# Minibinder design against a Mucilaginibacter zeta toxin domain protein

The target is a zeta toxin domain-containing protein from Mucilaginibacter, and the sequence used may cover only one domain of it. The site was a largely helical surface mixing hydrophobic and charged side chains, faced by a 73-residue minibinder.

Target sequence: MPVFTVVAGPNGAGKSTFSTFFSRPGTLIFDPDIEKFKIEKQFPDIAEEALESAVNRVYLNFQTKALGTGLHLTVETNLRNDFLSESAELFKSAGYETRLIYLLLPDIAASMDRVALRVKQKGHFVDAASIKINFEQGPQNMLKISNYFDGVMLLSGINSNLAINTQPQLLLTLKNGKVVFKEQLIPDWCKDMVEFTEVAVANEQKPNRPKR

Starting binder: DIEELVEAFTARGSGFKAAAAKNLLERYQAAPEEEKKGYAIKILQLLKIALRSAGDKEAVAVIEDKLDEYKKQ

Folding the sequences together gives this model.
Amino acid sequence: MPVFTVVAGPNGAGKSTFSTFFSRPGTLIFDPDIEKFKIEKQFPDIAEEALESAVNRVYLNFQTKALGTGLHLTVETNLRNDFLSESAELFKSAGYETRLIYLLLPDIAASMDRVALRVKQKGHFVDAASIKINFEQGPQNMLKISNYFDGVMLLSGINSNLAINTQPQLLLTLKNGKVVFKEQLIPDWCKDMVEFTEVAVANEQKPNRPKR
Amino acid sequence: DIEELVEAFTARGSGFKAAAAKNLLERYQAAPEEEKKGYAIKILQLLKIALRSAGDKEAVAVIEDKLDEYKKQ
Repeated sequence: MPVFTVVAGPNGAGKSTFSTFFSRPGTLIFDPDIEKFKIEKQFPDIAEEALESAVNRVYLNFQTKALGTGLHLTVETNLRNDFLSESAELFKSAGYETRLIYLLLPDIAASMDRVALRVKQKGHFVDAASIKINFEQGPQNMLKISNYFDGVMLLSGINSNLAINTQPQLLLTLKNGKVVFKEQLIPDWCKDMVEFTEVAVANEQKPNRPKR
Repeated sequence: DIEELVEAFTARGSGFKAAAAKNLLERYQAAPEEEKKGYAIKILQLLKIALRSAGDKEAVAVIEDKLDEYKKQ
């Protein structure tokens, strides 16, 4: 069964590490930062609106390729909008299993610190306004679209210091609206987000349908 | 009234809690009558979590009473 996976979170949350970890060999992986960099190198004076439109067109090409070939697709995103709910429905109708994996950070300072380290190492620039928008909008959009996915996973992307010396903590796994894992000792800073996700993704109680 | 509770709650801010409550209210309003109960229960559960975290015990009690009313329907 082919899989459509969304790996989401604020800047610096570790999306590329987890997109690789959760992707089987041969998976198409869409990394918007890579595609943005390619477009900016080819068109250095491109307006931001045109750049966003161009990156979205590249995503649609990945989507079309996956649907046409039956290949797995993994998408990295900050989830600054809710457009991927449409992709989730489309892949589900095509027989894909759908997964949403969201990486949490405790505050915008953690996101900015991790971005600053990556800029020193790899040279990718991300402005502070974009980091703020992604940090604020991502959780809202995650909750908005979470029930469109067969599986939802929440992870903490923070360790107790800025060094990567502890593994990210799995907080919650839901499948088909049912909790299959919940961490017993959830950090206070993410407790409400974990509980809101449970409610948003939980089984809907529908009235019994009349028999035909 | 579910709509009044959500409006009162969302008047205070714009964080993910307010956005989630507003999103569920939109689904509640658009839903067929036989599905509204399920959305109302989800809305009340979200408000309870948020108000408990804010330490507002009186508001939590109001929400719990409202949840009990829906369970009896």

Binder helices 2 and 3 lay against two stretches of the target, Pro139 to Lys144 and Asp192 to Glu204. All structures and binding outcomes described here were computed by a predictive model, not measured.

## Around target Asp192 and Phe196

The first candidate was Ser53→Lys, in binder helix 3, where the serine hydrogen-bonded to target Asp192. It was predicted to be severely damaging relative to the starting design. The model could not place the binder reliably. Although lysine complements aspartate in charge, it was probably too long for a spot where a short hydroxyl already reached.

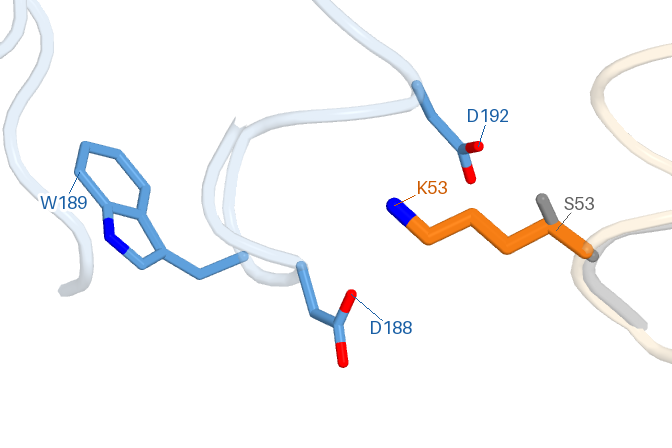
Ser53→Lys, overlaid on the earlier pose near target Asp188, Trp189 and Asp192, with the old side chain gray, the new one orange and target residues blue. Each close-up shows one of several predicted models, with close polar atoms joined by dashes; a bond that most other predictions lack is treated as absent in the text.

Ala50→Tyr replaced a helix 3 methyl group that rested against target Phe196. This mutation was expected to hurt badly. No dependable binding mode emerged, suggesting too little room for a second ring there.

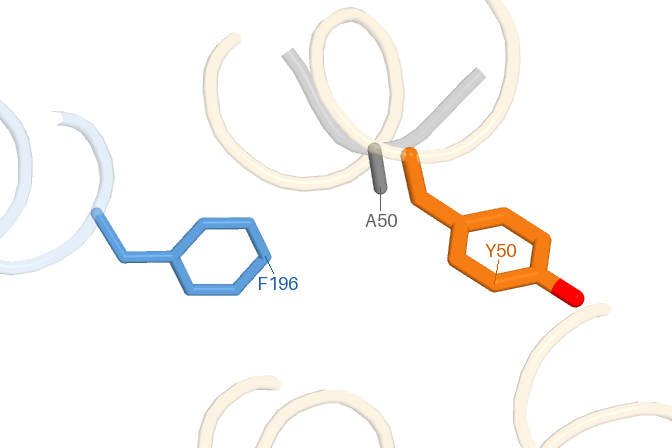
Ala50→Tyr beside target Phe196.

Phe16→Tyr added a hydroxyl to the helix 2 ring nestled among target Pro139, Gln140, Leu143, Asp192, Met193 and Phe196. The change was predicted to be advantageous, and the candidate became the running best. Tyrosine kept all those contacts except Asp192 and formed a hydrogen bond to the Met193 backbone, while binder Lys42 lost its packing against target Val199. The gain plausibly came from adding a polar anchor without giving up the aromatic fit.

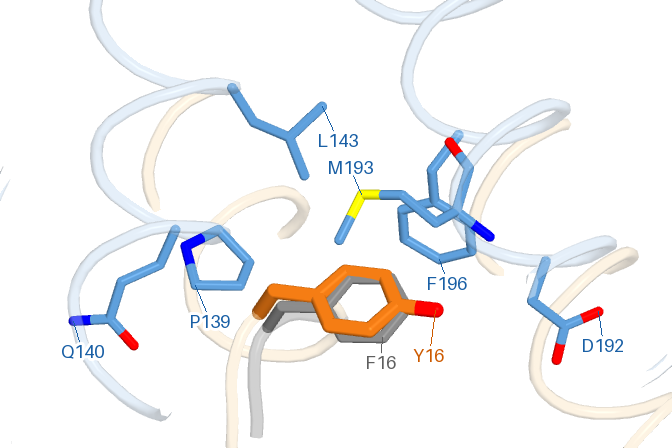
Phe16→Tyr among target Pro139, Gln140, Leu143, Asp192, Met193 and Phe196.

With Tyr16 carried forward, Lys17→Thr altered its helix 2 neighbor, which lay against target Asp192 and Phe196 and formed a salt bridge with the aspartate. The predicted effect was very damaging. The binder's placement became uncertain, probably because threonine has neither the charge for Asp192 nor a long hydrocarbon stem to cover Phe196.

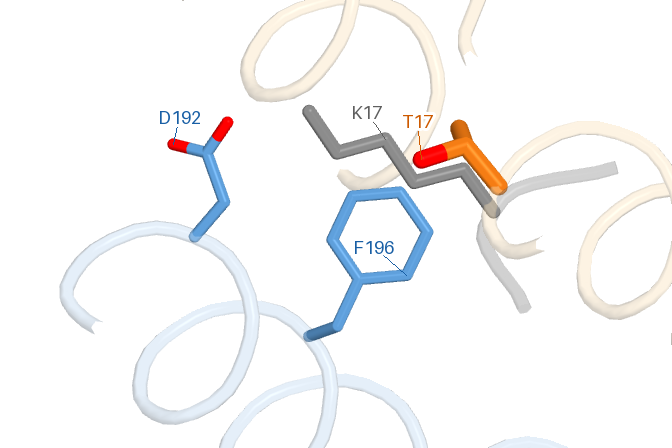
Lys17→Thr, overlaid on the earlier pose, with target Asp192 and Phe196.

Ala50→Val returned to the helix 3 alanine touching target Phe196. It was expected to hurt. Valine still met Phe196, binder Lys42 regained its packing with target Val199, and binder Arg52 formed a salt bridge to target Glu195. These contacts did not explain the setback, but together with the tyrosine result it suggested a tight space that penalized added bulk.

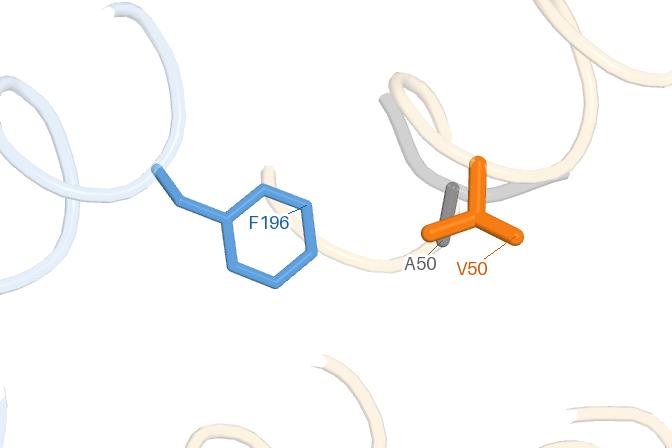
Ala50→Val next to target Phe196.

Ile49→Asn changed a helix 3 residue that leaned on target Asp192, Glu195 and Phe196. The candidate was predicted to bind far more poorly than the running best. It yielded no trustworthy complex. A small polar amide was likely a poor substitute for the hydrophobic surface that isoleucine offered Phe196.

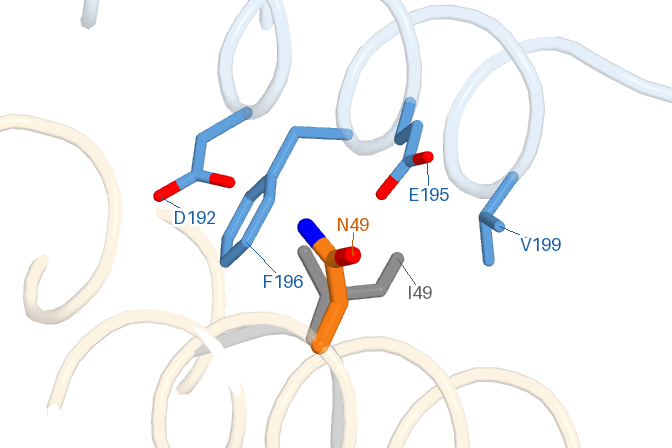
Ile49→Asn, overlaid on the earlier pose, with target Asp192, Glu195, Phe196 and Val199.

Lys17→Asn put an amide in place of the lysine that paired with target Asp192 and covered Phe196. This was predicted to be highly damaging. As with threonine, the model found no convincing arrangement, so hydrogen-bonding ability alone apparently could not replace lysine's reach and charge.

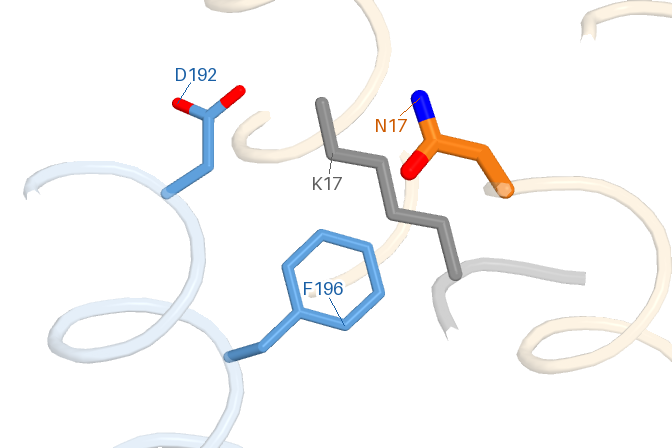
Lys17→Asn, overlaid on the earlier pose, near target Asp192 and Phe196.

## The edges of the site and the acidic patch

Lys42→Tyr moved to the early part of binder helix 3. In the running best, this lysine hydrogen-bonded to the backbone of target Val199 and Ala202 and formed a salt bridge with Glu204. The mutation was expected to hurt considerably. The binding mode was left unresolved. A flexible, positively charged side chain suits the exposed carbonyls where a helix ends, and a rigid phenol probably could not serve them as well.

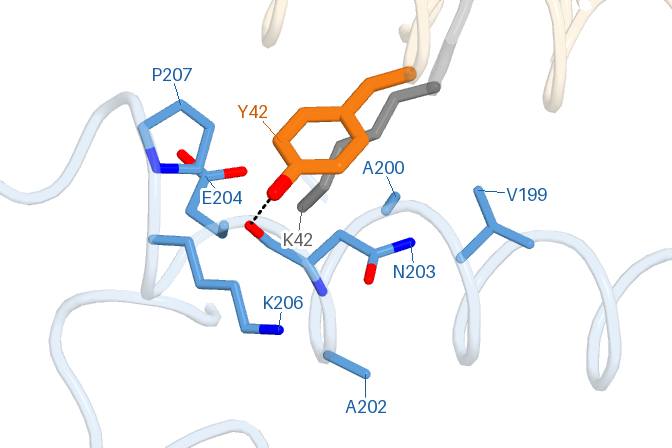
Lys42→Tyr beside the target segment from Val199 to Pro207.

Gly15→Met added a side chain in the binder loop just before helix 2, where glycine only grazed target Gln140. The prediction was strongly unfavorable. No reliable placement was found. Methionine may have crowded the interface or disturbed a turn that needed glycine's backbone freedom.

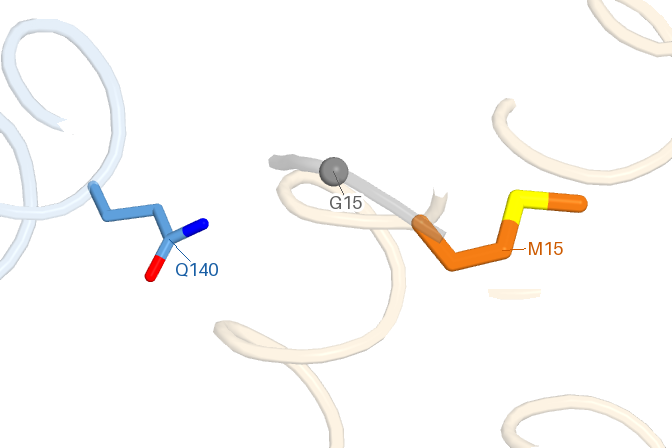
Gly15→Met near target Gln140.

Lys42→Phe set a purely hydrophobic ring where lysine had bonded to target Glu204 and the backbone of Val199 and Ala202. It was predicted to be severely damaging. The model could not settle on a complex, consistent with phenylalanine being unable to make any of those polar interactions.

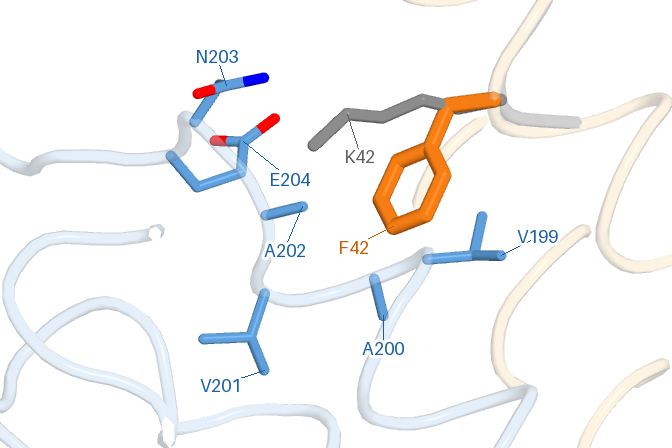
Lys42→Phe, overlaid on the earlier pose, along target Val199 to Glu204.

Gly15→Ile placed a branched residue at the loop position that brushed target Gln140. This candidate was expected to fare much worse than the running best. Its docking was as uncertain as with methionine. Glycine's value therefore seemed to lie in its size or flexibility, since its direct contact was so slight.

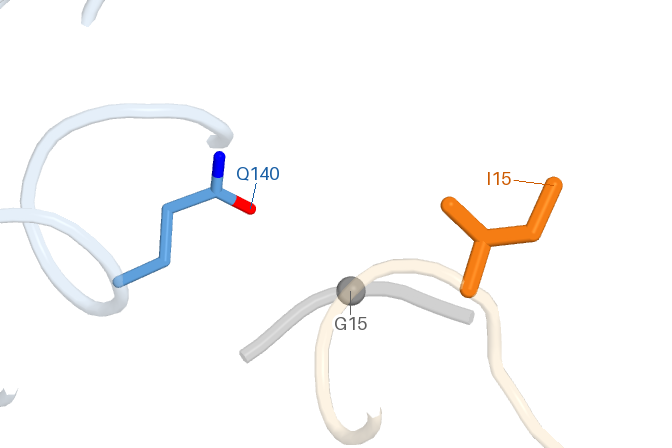
Gly15→Ile, overlaid on the earlier pose, near target Gln140.

Ser53→His revisited the helix 3 hydrogen bond to target Asp192. It was predicted to be damaging, though less so than lysine. Histidine kept the hydrogen bond and also pressed against the aspartate. Extra contact thus brought no benefit, and both replacements pointed to a preference for a small donor.

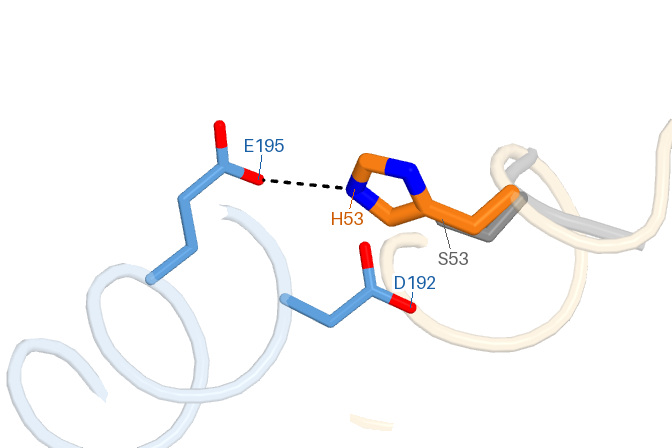
Ser53→His with target Asp192 and Glu195.

Lys42→Glu reversed the charge that engaged target Glu204 and the Val199 and Ala202 backbone. The reversal was expected to hurt greatly. Glutamate made only glancing contact with target Val199 and Asn203. It cannot donate hydrogen bonds to carbonyls and would tend to repel Glu204. All the substitutions here removed the positive amine, the likeliest common cause of their losses.

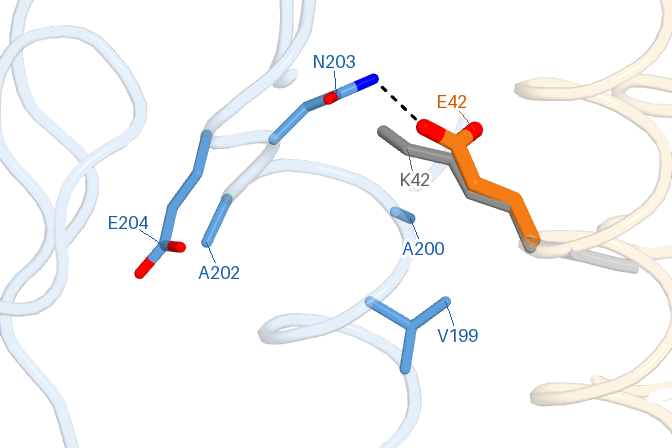
Lys42→Glu near target Val199, Ala200, Ala202, Asn203 and Glu204.

Ile49→Arg brought a positive charge to the position lying against target Asp192, Glu195 and Phe196. A large loss in binding was predicted. Despite the nearby acids, no credible complex formed in the model. As with asparagine, the position seemed to need compact hydrophobic packing more than a polar partner for the carboxylates.

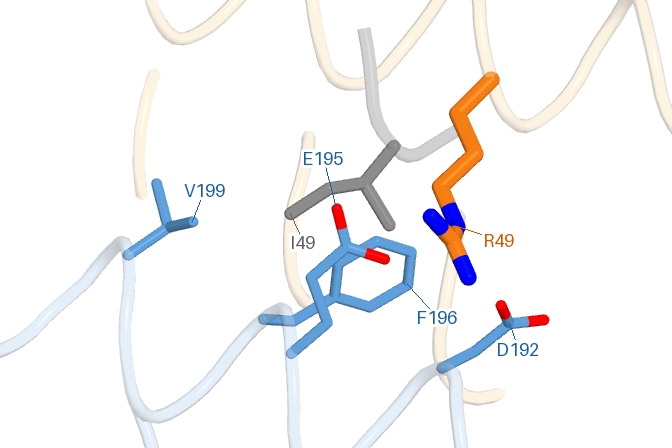
Ile49→Arg facing target Asp192, Glu195, Phe196 and Val199.

Asn23→Met changed a helix 2 residue that made only faint contact with target Lys144. This mutation was predicted to be very damaging. The binder had no well-defined position on the target. So weak an original contact did not explain the result, although a longer, nonpolar side chain may have suited this polar edge poorly.

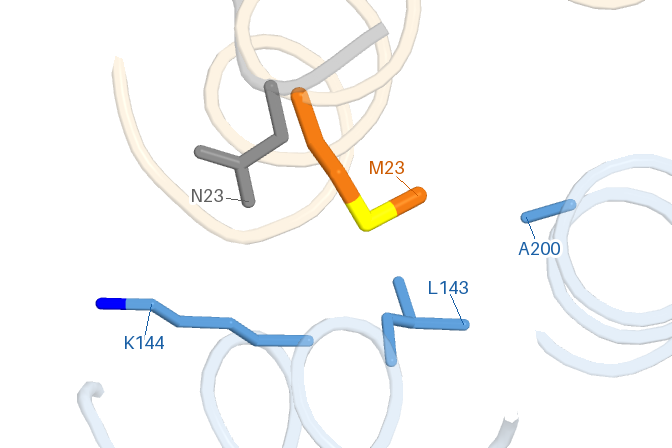
Asn23→Met near target Leu143, Lys144 and Ala200.

## Binder helices 3 and 4

Leu46→Tyr enlarged a helix 3 residue that sat against target Phe196 and Val199. It was expected to help, and it joined Tyr16 in the running best. Tyrosine contacted Phe196 but no longer Val199. Elsewhere, binder Asn23 gained a hydrogen bond to target Gln140 and Lys42 again packed against Val199, while binder Tyr16 lost its bond to the Met193 backbone and Ala20 lost touch with Phe196. Aromatic packing against Phe196 may have supplied the benefit, but with so much shifting the cause was uncertain.

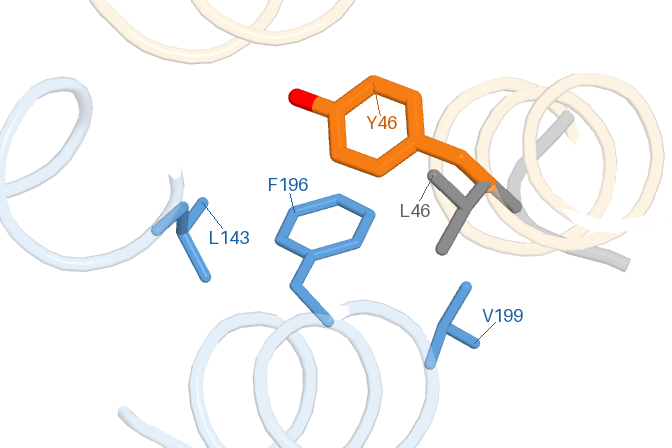
Leu46→Tyr with target Leu143, Phe196 and Val199.

Lys72→Ser, made on the design carrying Tyr16 and Tyr46, changed a helix 4 residue with no persistent target contact. It was predicted to be strongly advantageous and became the running best. Serine had no steady contact either. However, binder Tyr16 recovered its hydrogen bond to the Met193 backbone, Ala20 returned to Phe196 and Tyr46 reached Val199, while Ala50 lost contact with Phe196. Any effect was presumably indirect, and the contacts did not reveal how so remote a mutation produced it.

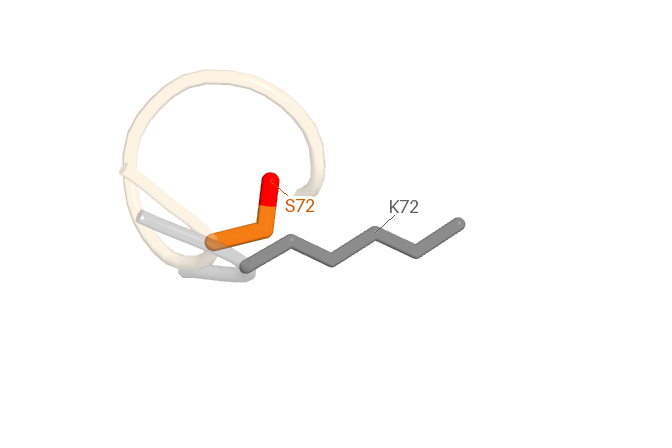
Lys72→Ser, with no target residue close enough to be drawn.

## The resulting design

The best design overall carried Phe16→Tyr/Leu46→Tyr/Lys72→Ser. It was predicted to bind far better than the starting design, with a confidently modelled interface.

Final binder: DIEELVEAFTARGSGYKAAAAKNLLERYQAAPEEEKKGYAIKILQYLKIALRSAGDKEAVAVIEDKLDEYKSQ

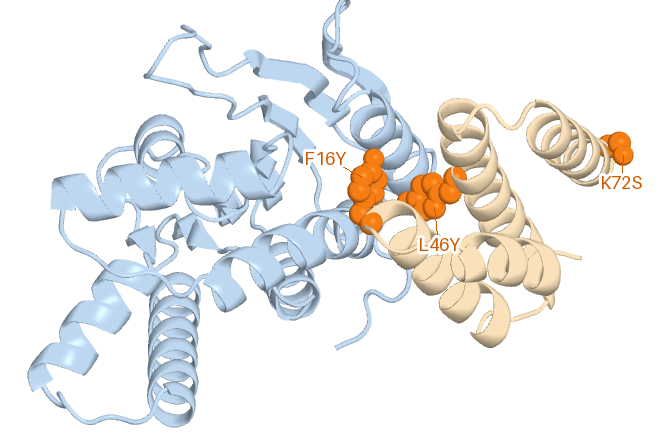
The whole final complex, with the target pale blue, the binder pale orange and side chains that differ from the start as orange spheres.

## What the target wants from a binder

The predictions favored a hydrophobic center built around target Phe196, which binder Tyr16, Lys17, Ala20, Tyr46 and Ile49 surrounded in the final model. Tyrosine was preferred at position 16, filling the space by target Pro139, Leu143 and Met193 while bonding to the backbone, and at position 46, against Phe196 and Val199. Position 49 favored hydrophobic isoleucine over polar or charged replacements.

Around that center, the predictions favored specific polar partners: a long cation at binder position 17 and a small hydroxyl at 53, both for target Asp192. Lysine was preferred at 42, where it finally touched target Val199 and bonded to the Ala200 backbone. Binder Asn23 hydrogen-bonded to target Gln140, Arg27 to the Lys144 backbone, and Arg52 paired with Glu195, although neither arginine was varied. Serine was favored at 72, for reasons that remained unclear.

The changes to avoid, on these predictions, were added bulk at binder Gly15, Ala50 or Ser53, methionine at 23, and loss of the positive charge at 17 or 42. Placing a new positive residue near the target's acids was not enough, as it was predicted to hurt badly at both 49 and 53.